# Side-chain requirements of a minibinder against adenylyl-sulfate kinase

The surface of adenylyl-sulfate kinase covered by the binder comprised a hydrophobic patch, formed largely by helices, and an adjacent strand with its flanking loop. Charged side chains lay around the rim. The binder was a 65-residue minibinder of two helices joined by a loop.

Target sequence: MHQKGIVIWFTGLSGSGKTTLANLLKERLSTEGYKTCHVDGDLLRTGLCSDLGFSDSDRSENIRRAAELCKVLYDCGIVVIASLISPFETDRRKARNLFPKGSFLEVYLDADLETCEQRDVKGLYKKARAGQIESFTGIDSPYELPENPDLILSTGINSKEECAAFLHDFILPRIKS

Starting binder sequence: GMTKRQKFLQKEKEDVVKFLDILFEAQGNSIYPSSLSKEEKAKERKELLEAIKKKIRKMFDEDMK

Backbone model:
Amino acid sequence: MHQKGIVIWFTGLSGSGKTTLANLLKERLSTEGYKTCHVDGDLLRTGLCSDLGFSDSDRSENIRRAAELCKVLYDCGIVVIASLISPFETDRRKARNLFPKGSFLEVYLDADLETCEQRDVKGLYKKARAGQIESFTGIDSPYELPENPDLILSTGINSKEECAAFLHDFILPRIKS
Amino acid sequence: GMTKRQKFLQKEKEDVVKFLDILFEAQGNSIYPSSLSKEEKAKERKELLEAIKKKIRKMFDEDMK
């Protein structure tokens, strides 16, 4: 059966739940028979984006390459789940503009810096506060709030299961024809 | 020979094609419906990956015109 491609693009701070929700959504959609692909920012930096650092221009180029990869996968009928901080509004807008209306869903994971830092699941905030990581988004590099996200998930307040259910209910009608 | 622009476009295509193997390996079984057998998943992964690579190469050929 042919499925309709779509891109679900998570944006938000480190620790906001992007990878967790991407994996939960992927699991649900795979159980329902959809072909999915998770494009993770950390994985990109081990390969396609391994030459890129964390300057503003390198962050923008990372998003450009990620969006072009998502476009290729989308054109093949895959449900693409992208988990990238993607801190700059202009970069997210350029990524969205590669896709027809309704085929790119920007999902903002709303967890403030305090919440993400308390979670600190990878110990990255501790290292950043100690000066061991420079240009860390949310501390000494900006995160620009999305102006018009397609969905906001309150990951600072709701459980990962609640957010995954909201996300799935939002996505499903948009991938059924 | 290829122009400077054509060499740039070829390199970007090659980088994406190389990354697809890494990306699909990272997905494990989740890129395919969970109801498929191991053999069916392996076949579908191979066919899907080759279809994507073919599409990328076609896009490059059109850009080179």
């Amino acid at each position: 059966m042919h499925q309709k491609g779509i891109v679900i693009w998570f944006t938000g701070l480190s620790g906001s739940g992007k990878t967790t929700l991407a994996n939960l959504l992927k699991e649900r959609l795979s159980t329902e028979g959809y072909k999915t692909c998770h494009v993770d920012g950390d994985l990109l930096r081990t390969g396609l984006c391994s030459d890129l650092g964390f300057s503003d221009s390198d962050r923008s180029e990372n998003i450009r390459r990620a969006a072009e990869l998502c476009k290729v996968l989308y054109d093949c009928g895959i449900v693409v789940i992208a988990s990238l901080i993607s801190p700059f509004e202009t970069d997210r807008r350029k990524a969205r503009n590669l896709f027809p209306k309704g085929s790119f869903l920007e999902v903002y994971l709303d967890a403030d810096l305090e919440t993400c830092e308390q979670r600190d699941v990878k110990g990255l905030y501790k290292k950043a506060r100690a000066g061991q990581i420079e240009s860390f988004t949310g501390i000494d590099s900006p995160y620009e709030l999305p102006e018009n996200p397609d969905l906001i998930l309150s990951t600072g307040i709701n459980s990962k299961e609640e957010c995954a259910a909201f996300l799935h209910d939002f996505i499903l009608p948009r991938i059924k024809s | 020979g290829m122009t400077k622009r054509q060499k740039f476009l070829q390199k970007e295509k090659e980088d994406v094609v190389k990354f697809l193997d890494i990306l699909f390996e990272a997905q494990g079984n989740s890129i395919y419906p969970s109801s498929l057998s191991k053999e069916e998943k392996a076949k579908e992964r191979k066919e899907l990956l080759e279809a994507i690579k073919k599409k990328i190469r076609k896009m490059f050929d059109e850009d080179m015109k």

In the starting design, the binder's first helix lay across target Leu43, Leu48 and Leu69 and reached the strand at Cys37 and His38. Its loop made backbone hydrogen bonds with target Ser30 and Thr36, and its second helix rested against target Val72, Asp75 and Cys76. All structures and effects on binding were computed, and should be read as plausible estimates rather than measurements. Each variant was compared with its parent, the best design up to that point.

(1) The D63R mutation replaced an aspartate near the end of the binder's second helix that had no stable contact with the target. The predicted interaction benefited. Arg63 formed a salt bridge with target Glu68 and binder Met59 settled against target Val72, although the salt bridge between binder Glu44 and target Lys35 was lost. Placing a long, positive side chain within reach of an acidic one probably accounted for the gain, and D63R was carried forward.

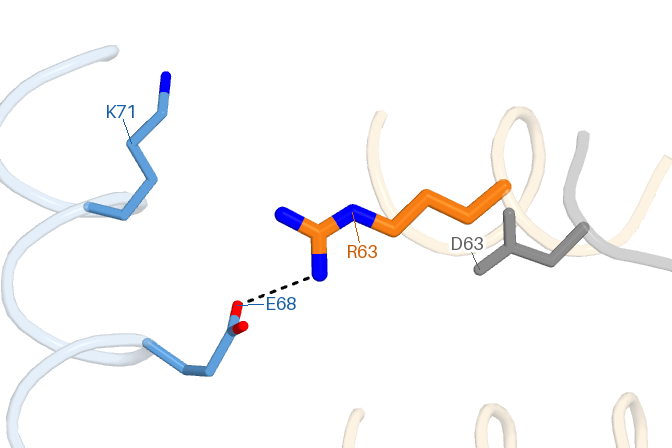
D63R beside target Glu68 and Lys71, with the old side chain in gray, the new one in orange and target residues in blue. Only one of the repeated predictions is pictured each time, with dashes for its possible hydrogen bonds; some don't hold up in repeat predictions, and the text doesn't count them.

(2) Q27L and I31Y were introduced together. In the parent, binder Gln27 lay against target Cys37 and His38 and hydrogen-bonded to Lys26 and the His38 backbone, while binder Ile31 paired its backbone with that of target Thr36. The computed consequence for complex formation was a large loss. The variant could not be placed reliably on the target. Leucine cannot reproduce the hydrogen bonds of a glutamine side chain, which may have contributed, but the comparison did not separate the two mutations.

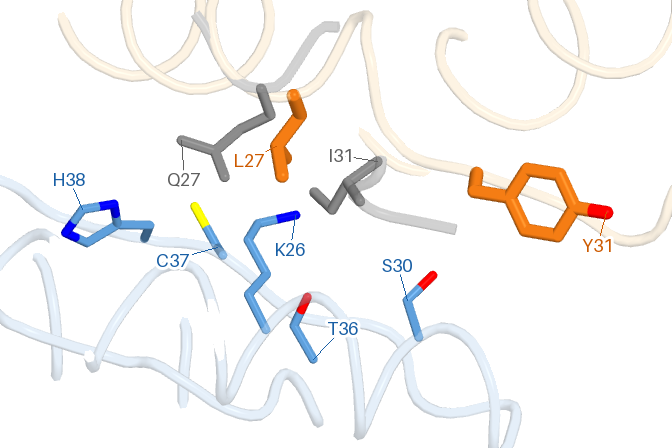
Q27L and I31Y laid onto the parent's pose, with target Lys26, Ser30, Thr36, Cys37 and His38.

(3) E12Y substituted tyrosine for a first-helix glutamate that formed a salt bridge with target Arg64. With this mutation applied, binding was predicted to be reduced. Tyr12 only grazed target Arg65, and binder Ile22 lost its contact with target Leu43. The ring apparently found too little packing to compensate for the missing charge pair.

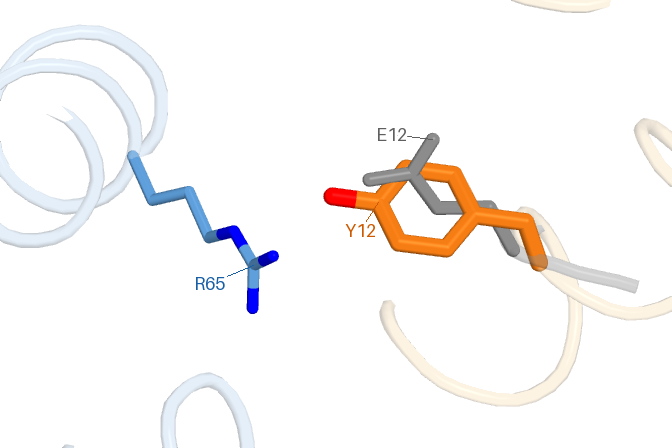
E12Y near target Arg65, with the parent laid onto the variant's pose.

(4) F19D and L23H altered two positions a turn apart on the first helix. Binder Phe19 had nestled among target Leu43, Leu44, Gly47, Leu48 and Leu69, and binder Leu23 against target Cys37 and Val39. The pair was expected to leave the binder far less able to bind. No dependable bound arrangement emerged, presumably because polar side chains would have to shed water in a largely nonpolar site. The share due to each mutation was unresolved.

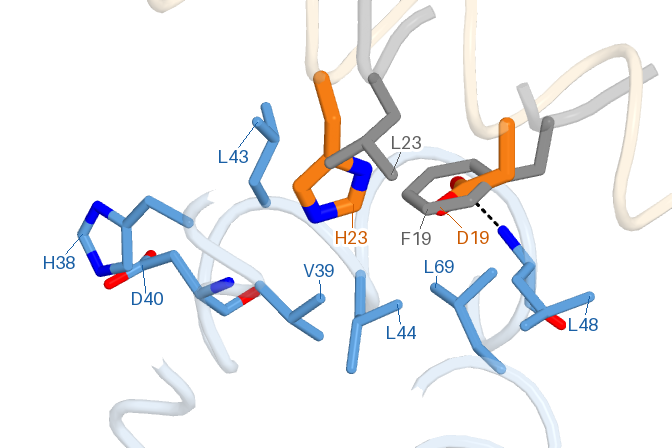
F19D and L23H with target His38, Val39, Asp40, Leu43, Leu44, Leu48 and Leu69.

(5) F19L exchanged the same phenylalanine, in its cluster of target leucines, for an aliphatic side chain. The modelled interaction suffered severely, and the binder's position was again uncertain. Since leucine is itself hydrophobic, the site appeared to need the size or flat shape of the ring as well as its nonpolar character.

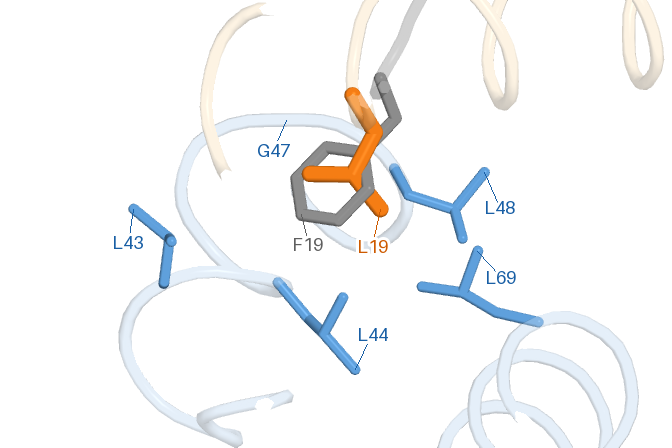
F19L among target Leu43, Leu44, Gly47, Leu48 and Leu69.

(6) Q27F put an aromatic ring in place of the binder amide that hydrogen-bonded to target Lys26 and the His38 backbone. For complex formation, the predicted result was a large loss. The structure was too uncertain for contacts to be assigned. A bulky ring with no hydrogen-bonding groups was probably a poor partner for the polar backbone of the target strand.

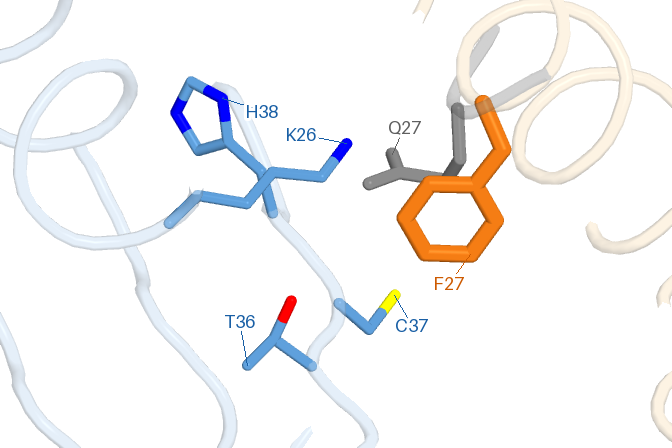
Q27F with target Lys26, Thr36, Cys37 and His38.

(7) L23K introduced a positive charge where the binder's leucine rested against target Cys37 and Val39. With lysine in place, computed binding was greatly reduced, and no convincing complex was obtained. The likely cause was the cost of burying a charge against nonpolar side chains, a reading compatible with the earlier variant containing L23H.

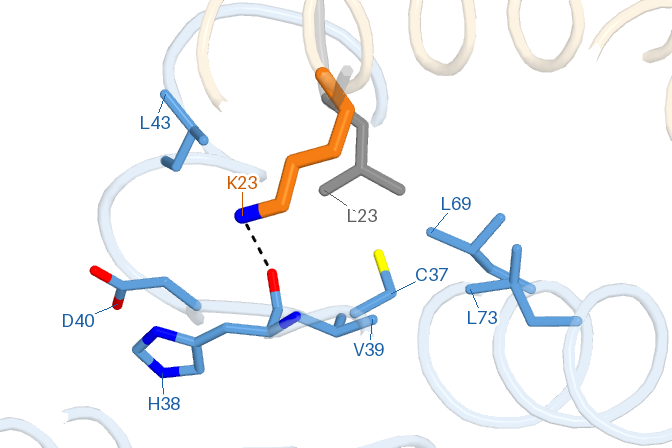
L23K with target Cys37, His38, Val39, Asp40, Leu43, Leu69 and Leu73.

(8) I22Y and Q27V were combined, changing a binder isoleucine that touched target Leu43 and the glutamine bonded to target Lys26 and His38. The variant was predicted to be much less able to bind. Tyr22 still met target Leu43 and added a hydrogen bond to Thr46, whereas Val27 merely brushed Leu43. Binder Leu23, Ala26 and Ser34 also lost contacts with target Cys37, Leu43 and Ser30, respectively. Either the missing amide or the added bulk of tyrosine could have unsettled the helix.

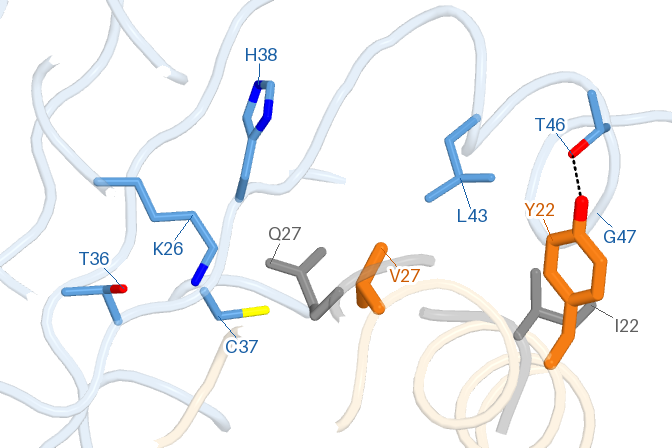
I22Y and Q27V with target Lys26, Cys37, His38, Leu43 and Thr46 among the residues drawn.

(9) Q27D placed a shorter, acidic side chain where the binder's glutamine spanned target Lys26 and the strand. The interaction was predicted to suffer. Asp27 formed a salt bridge with target Lys26 but no longer engaged Cys37 or His38. In the binder's loop, Ser30 lost its hydrogen bonds to target Lys26, and Ile31 its backbone pairing with target Thr36. Aspartate seemed too short to serve both the lysine and the strand.

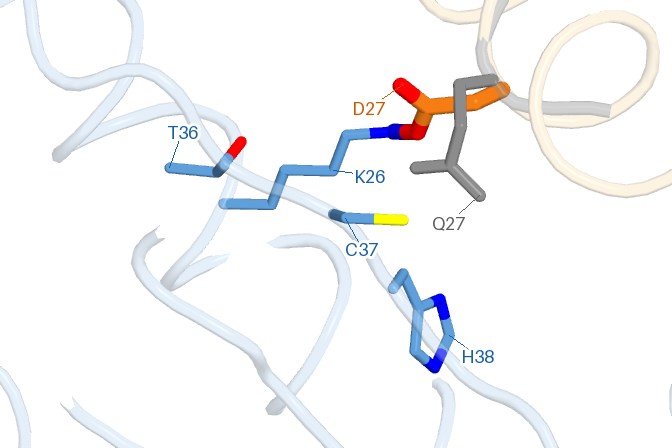
Q27D with target Lys26, Thr36, Cys37 and His38.

(10) Q27E kept the length of that glutamine, which reached target Lys26, Cys37 and His38, while converting its amide to a carboxylate. The modelled effect on complex formation was a loss. Glu27 retained the strand contacts and formed a salt bridge with target Lys26, but binder Ile22 and Ala26 parted from target Leu43, and binder Ser30 lost its backbone hydrogen bond to Lys26. The contacts of Glu27 itself did not explain the result, although a charge may be costlier to bury here than a neutral amide.

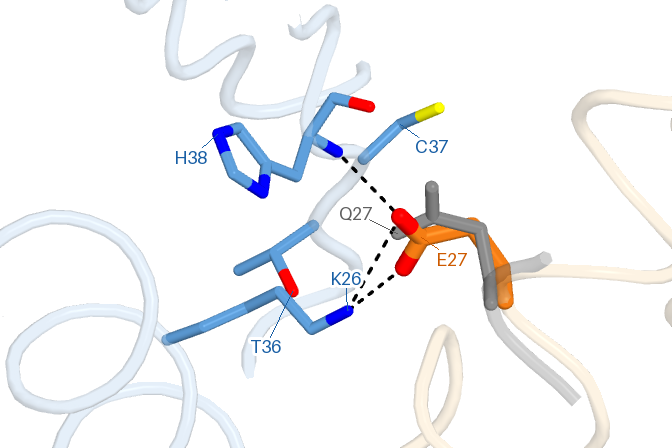
Q27E with target Lys26, Thr36, Cys37 and His38.

(11) Q27M offered a flexible, nonpolar side chain of similar length to the glutamine's partners, target Lys26, Cys37 and His38. With this substitution, binding was expected to fall sharply. Met27 kept only the packing against Cys37, while binder Ser30 lost its bonds to target Lys26 and binder Ile22 its contact with target Leu43. Every variant with a nonpolar residue at position 27 had thus fared worse than the acidic ones, suggesting that polar bonding mattered more than filling the space.

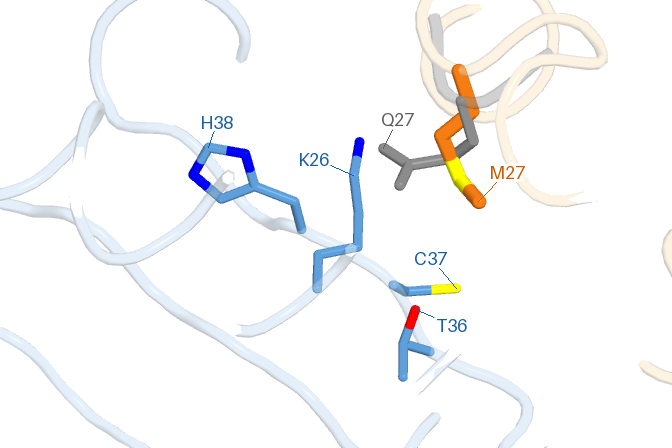
Q27M with target Lys26, Thr36, Cys37 and His38.

(12) V16I added one carbon to a first-helix valine that made only glancing contact with target Leu48 and Leu69. The mutation was predicted to leave the binder better able to bind. Ile16 packed against Leu48, probably filling space at the edge of the hydrophobic patch. This apparently outweighed the loss of a backbone hydrogen bond from binder Ser34 to target Ser30 and the approach of binder Glu12 to the similarly charged target Glu68. V16I joined D63R in the parent.

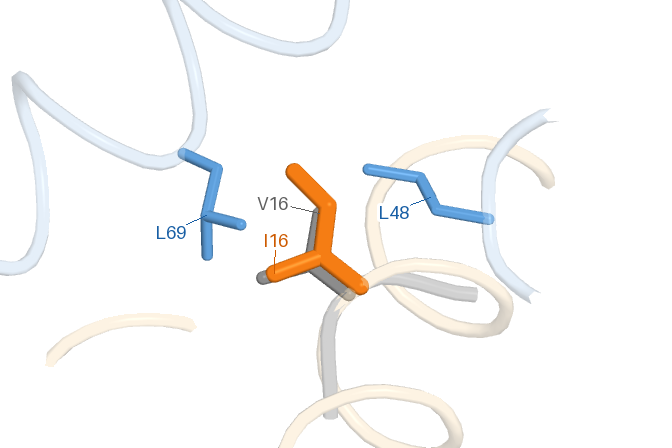
V16I beside target Leu48 and Leu69.

(13) E12Q neutralized the binder glutamate that paired with target Arg64 and now also lay near target Glu68. The computed interaction suffered. Gln12 scarcely reached Arg64, and binder Lys55 lost its hydrogen bond to the backbone of target Asp75, although binder Leu48 gained contact with target Ile78. Taken with E12Y, this implied that the salt bridge was worth more than relief from the nearby repulsion.

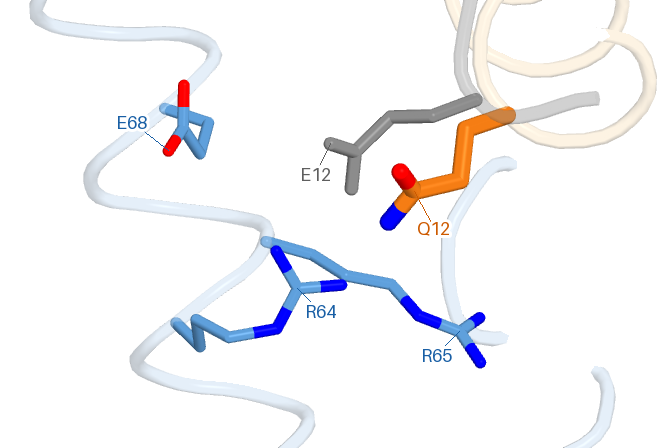
E12Q with target Arg64, Arg65 and Glu68.

(14) Y32F and K55R were made together. Tyr32, in the binder's loop, had lightly touched target Ser30, while Lys55, in the second helix, lay against target Asp75 and Cys76 and bonded to the Asp75 backbone. The predicted consequence for complex formation was a gain. Phe32 rested on target Lys35 and made a backbone hydrogen bond to target Ser30, and Arg55 kept the lysine's packing without its hydrogen bond. Binder Pro33, Ser34 and Leu48 gained contacts with target Tyr34, Ser30 and Ile78, respectively, while binder Leu23 lost target Leu69. A better-seated loop was a plausible explanation, but neither mutation could be credited alone. Both were carried forward.

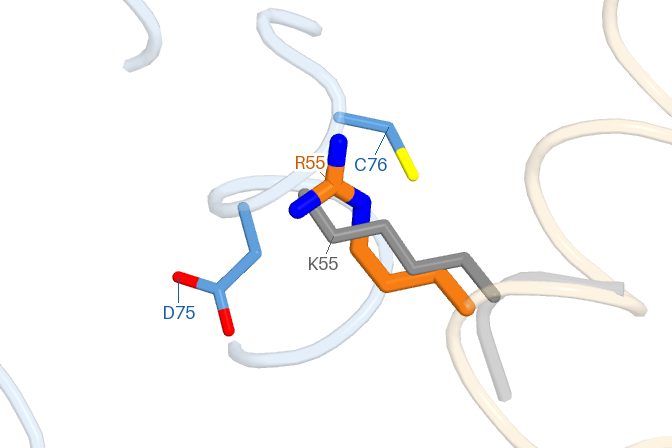
K55R beside target Asp75 and Cys76.

(15) S34H enlarged a binder loop residue that hydrogen-bonded through its backbone to target Ser30. With histidine in place, predicted binding was roughly maintained. His34 preserved the backbone pairing, lay against target Glu27, Ser30 and Thr31, and hydrogen-bonded to Glu27. These additions brought no evident advantage, perhaps because the position contributed mainly through its backbone, and the parent was retained.

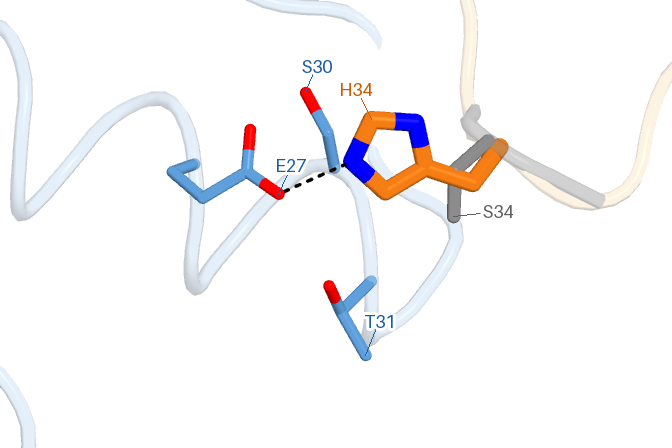
S34H with target Glu27, Ser30 and Thr31.

(16) I56A shortened a second-helix side chain that rested on target Val72. The resulting binder was expected to be better able to bind. Ala56 still touched Val72, while binder Leu23 gained contacts with target Leu69 and Leu73, and binder Ile16 with target Glu68. Binder Glu12 also ceased to lie close to Glu68. The smaller residue may have allowed the helices to settle more snugly on the target, and I56A entered the parent.

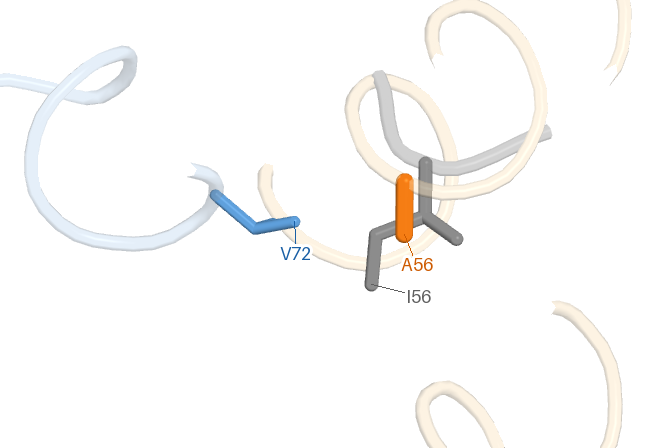
I56A beside target Val72.

(17) I31Y was examined alone, at the binder loop position whose backbone paired with target Thr36. The modelled interaction suffered. Tyr31 lay against Thr36 and hydrogen-bonded to its backbone, but the original pairing between backbones disappeared. Binder Gln27 and Ser30 each lost a hydrogen bond to target Lys26, and packing around binder Ile16 and Leu23 was rearranged. The ring probably displaced the loop. The loss was milder than when Q27L accompanied it, suggesting that Q27L had added to the damage, though the parents differed.

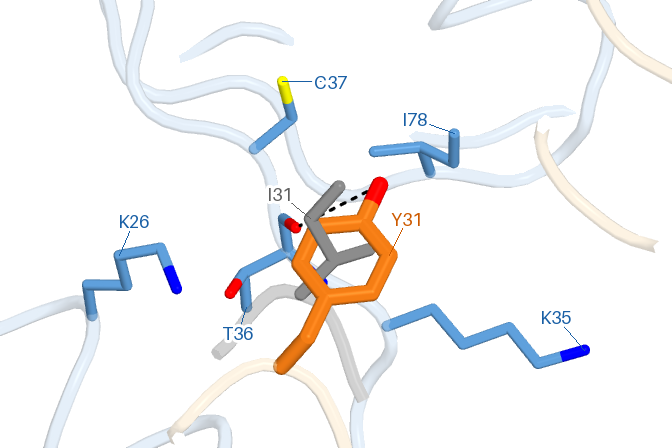
I31Y with target Lys26, Lys35, Thr36, Cys37 and Ile78.

The best design overall was variant 16, which carried V16I, Y32F, K55R, I56A and D63R. It was predicted to bind far better than the starting design, and its interface was modelled with confidence.

Final binder sequence: GMTKRQKFLQKEKEDIVKFLDILFEAQGNSIFPSSLSKEEKAKERKELLEAIKKRARKMFDERMK

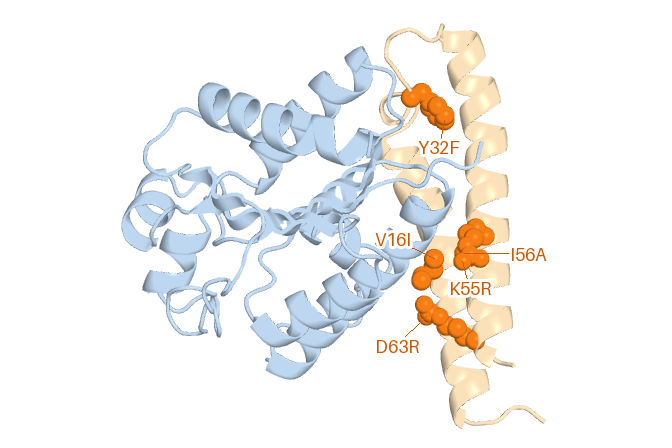
The final complex, with the target in pale blue, the binder in pale orange and side chains that differ from the start as orange spheres.

Taken together, the predictions favored a binder whose first helix presented a hydrophobic face to the target's leucines, with an aromatic ring at position 19, leucine at 23 and isoleucine in preference to valine at 16. Beside this face, they favored a neutral glutamine at 27, able to hydrogen-bond to both target Lys26 and the His38 backbone. At the rim, they favored complementary charges, with glutamate at binder position 12 facing target Arg64 and arginine at 63 facing target Glu68. Alanine was preferred to isoleucine at binder position 56, opposite target Val72, and binder Phe32 and Arg55 were supported as a pair. The changes to avoid, on this computed evidence, were shrinking Phe19, placing charge in the hydrophobic face, removing the charge at 12, introducing tyrosine at 31 where the loop met the target strand, and replacing Gln27, above all with a nonpolar residue.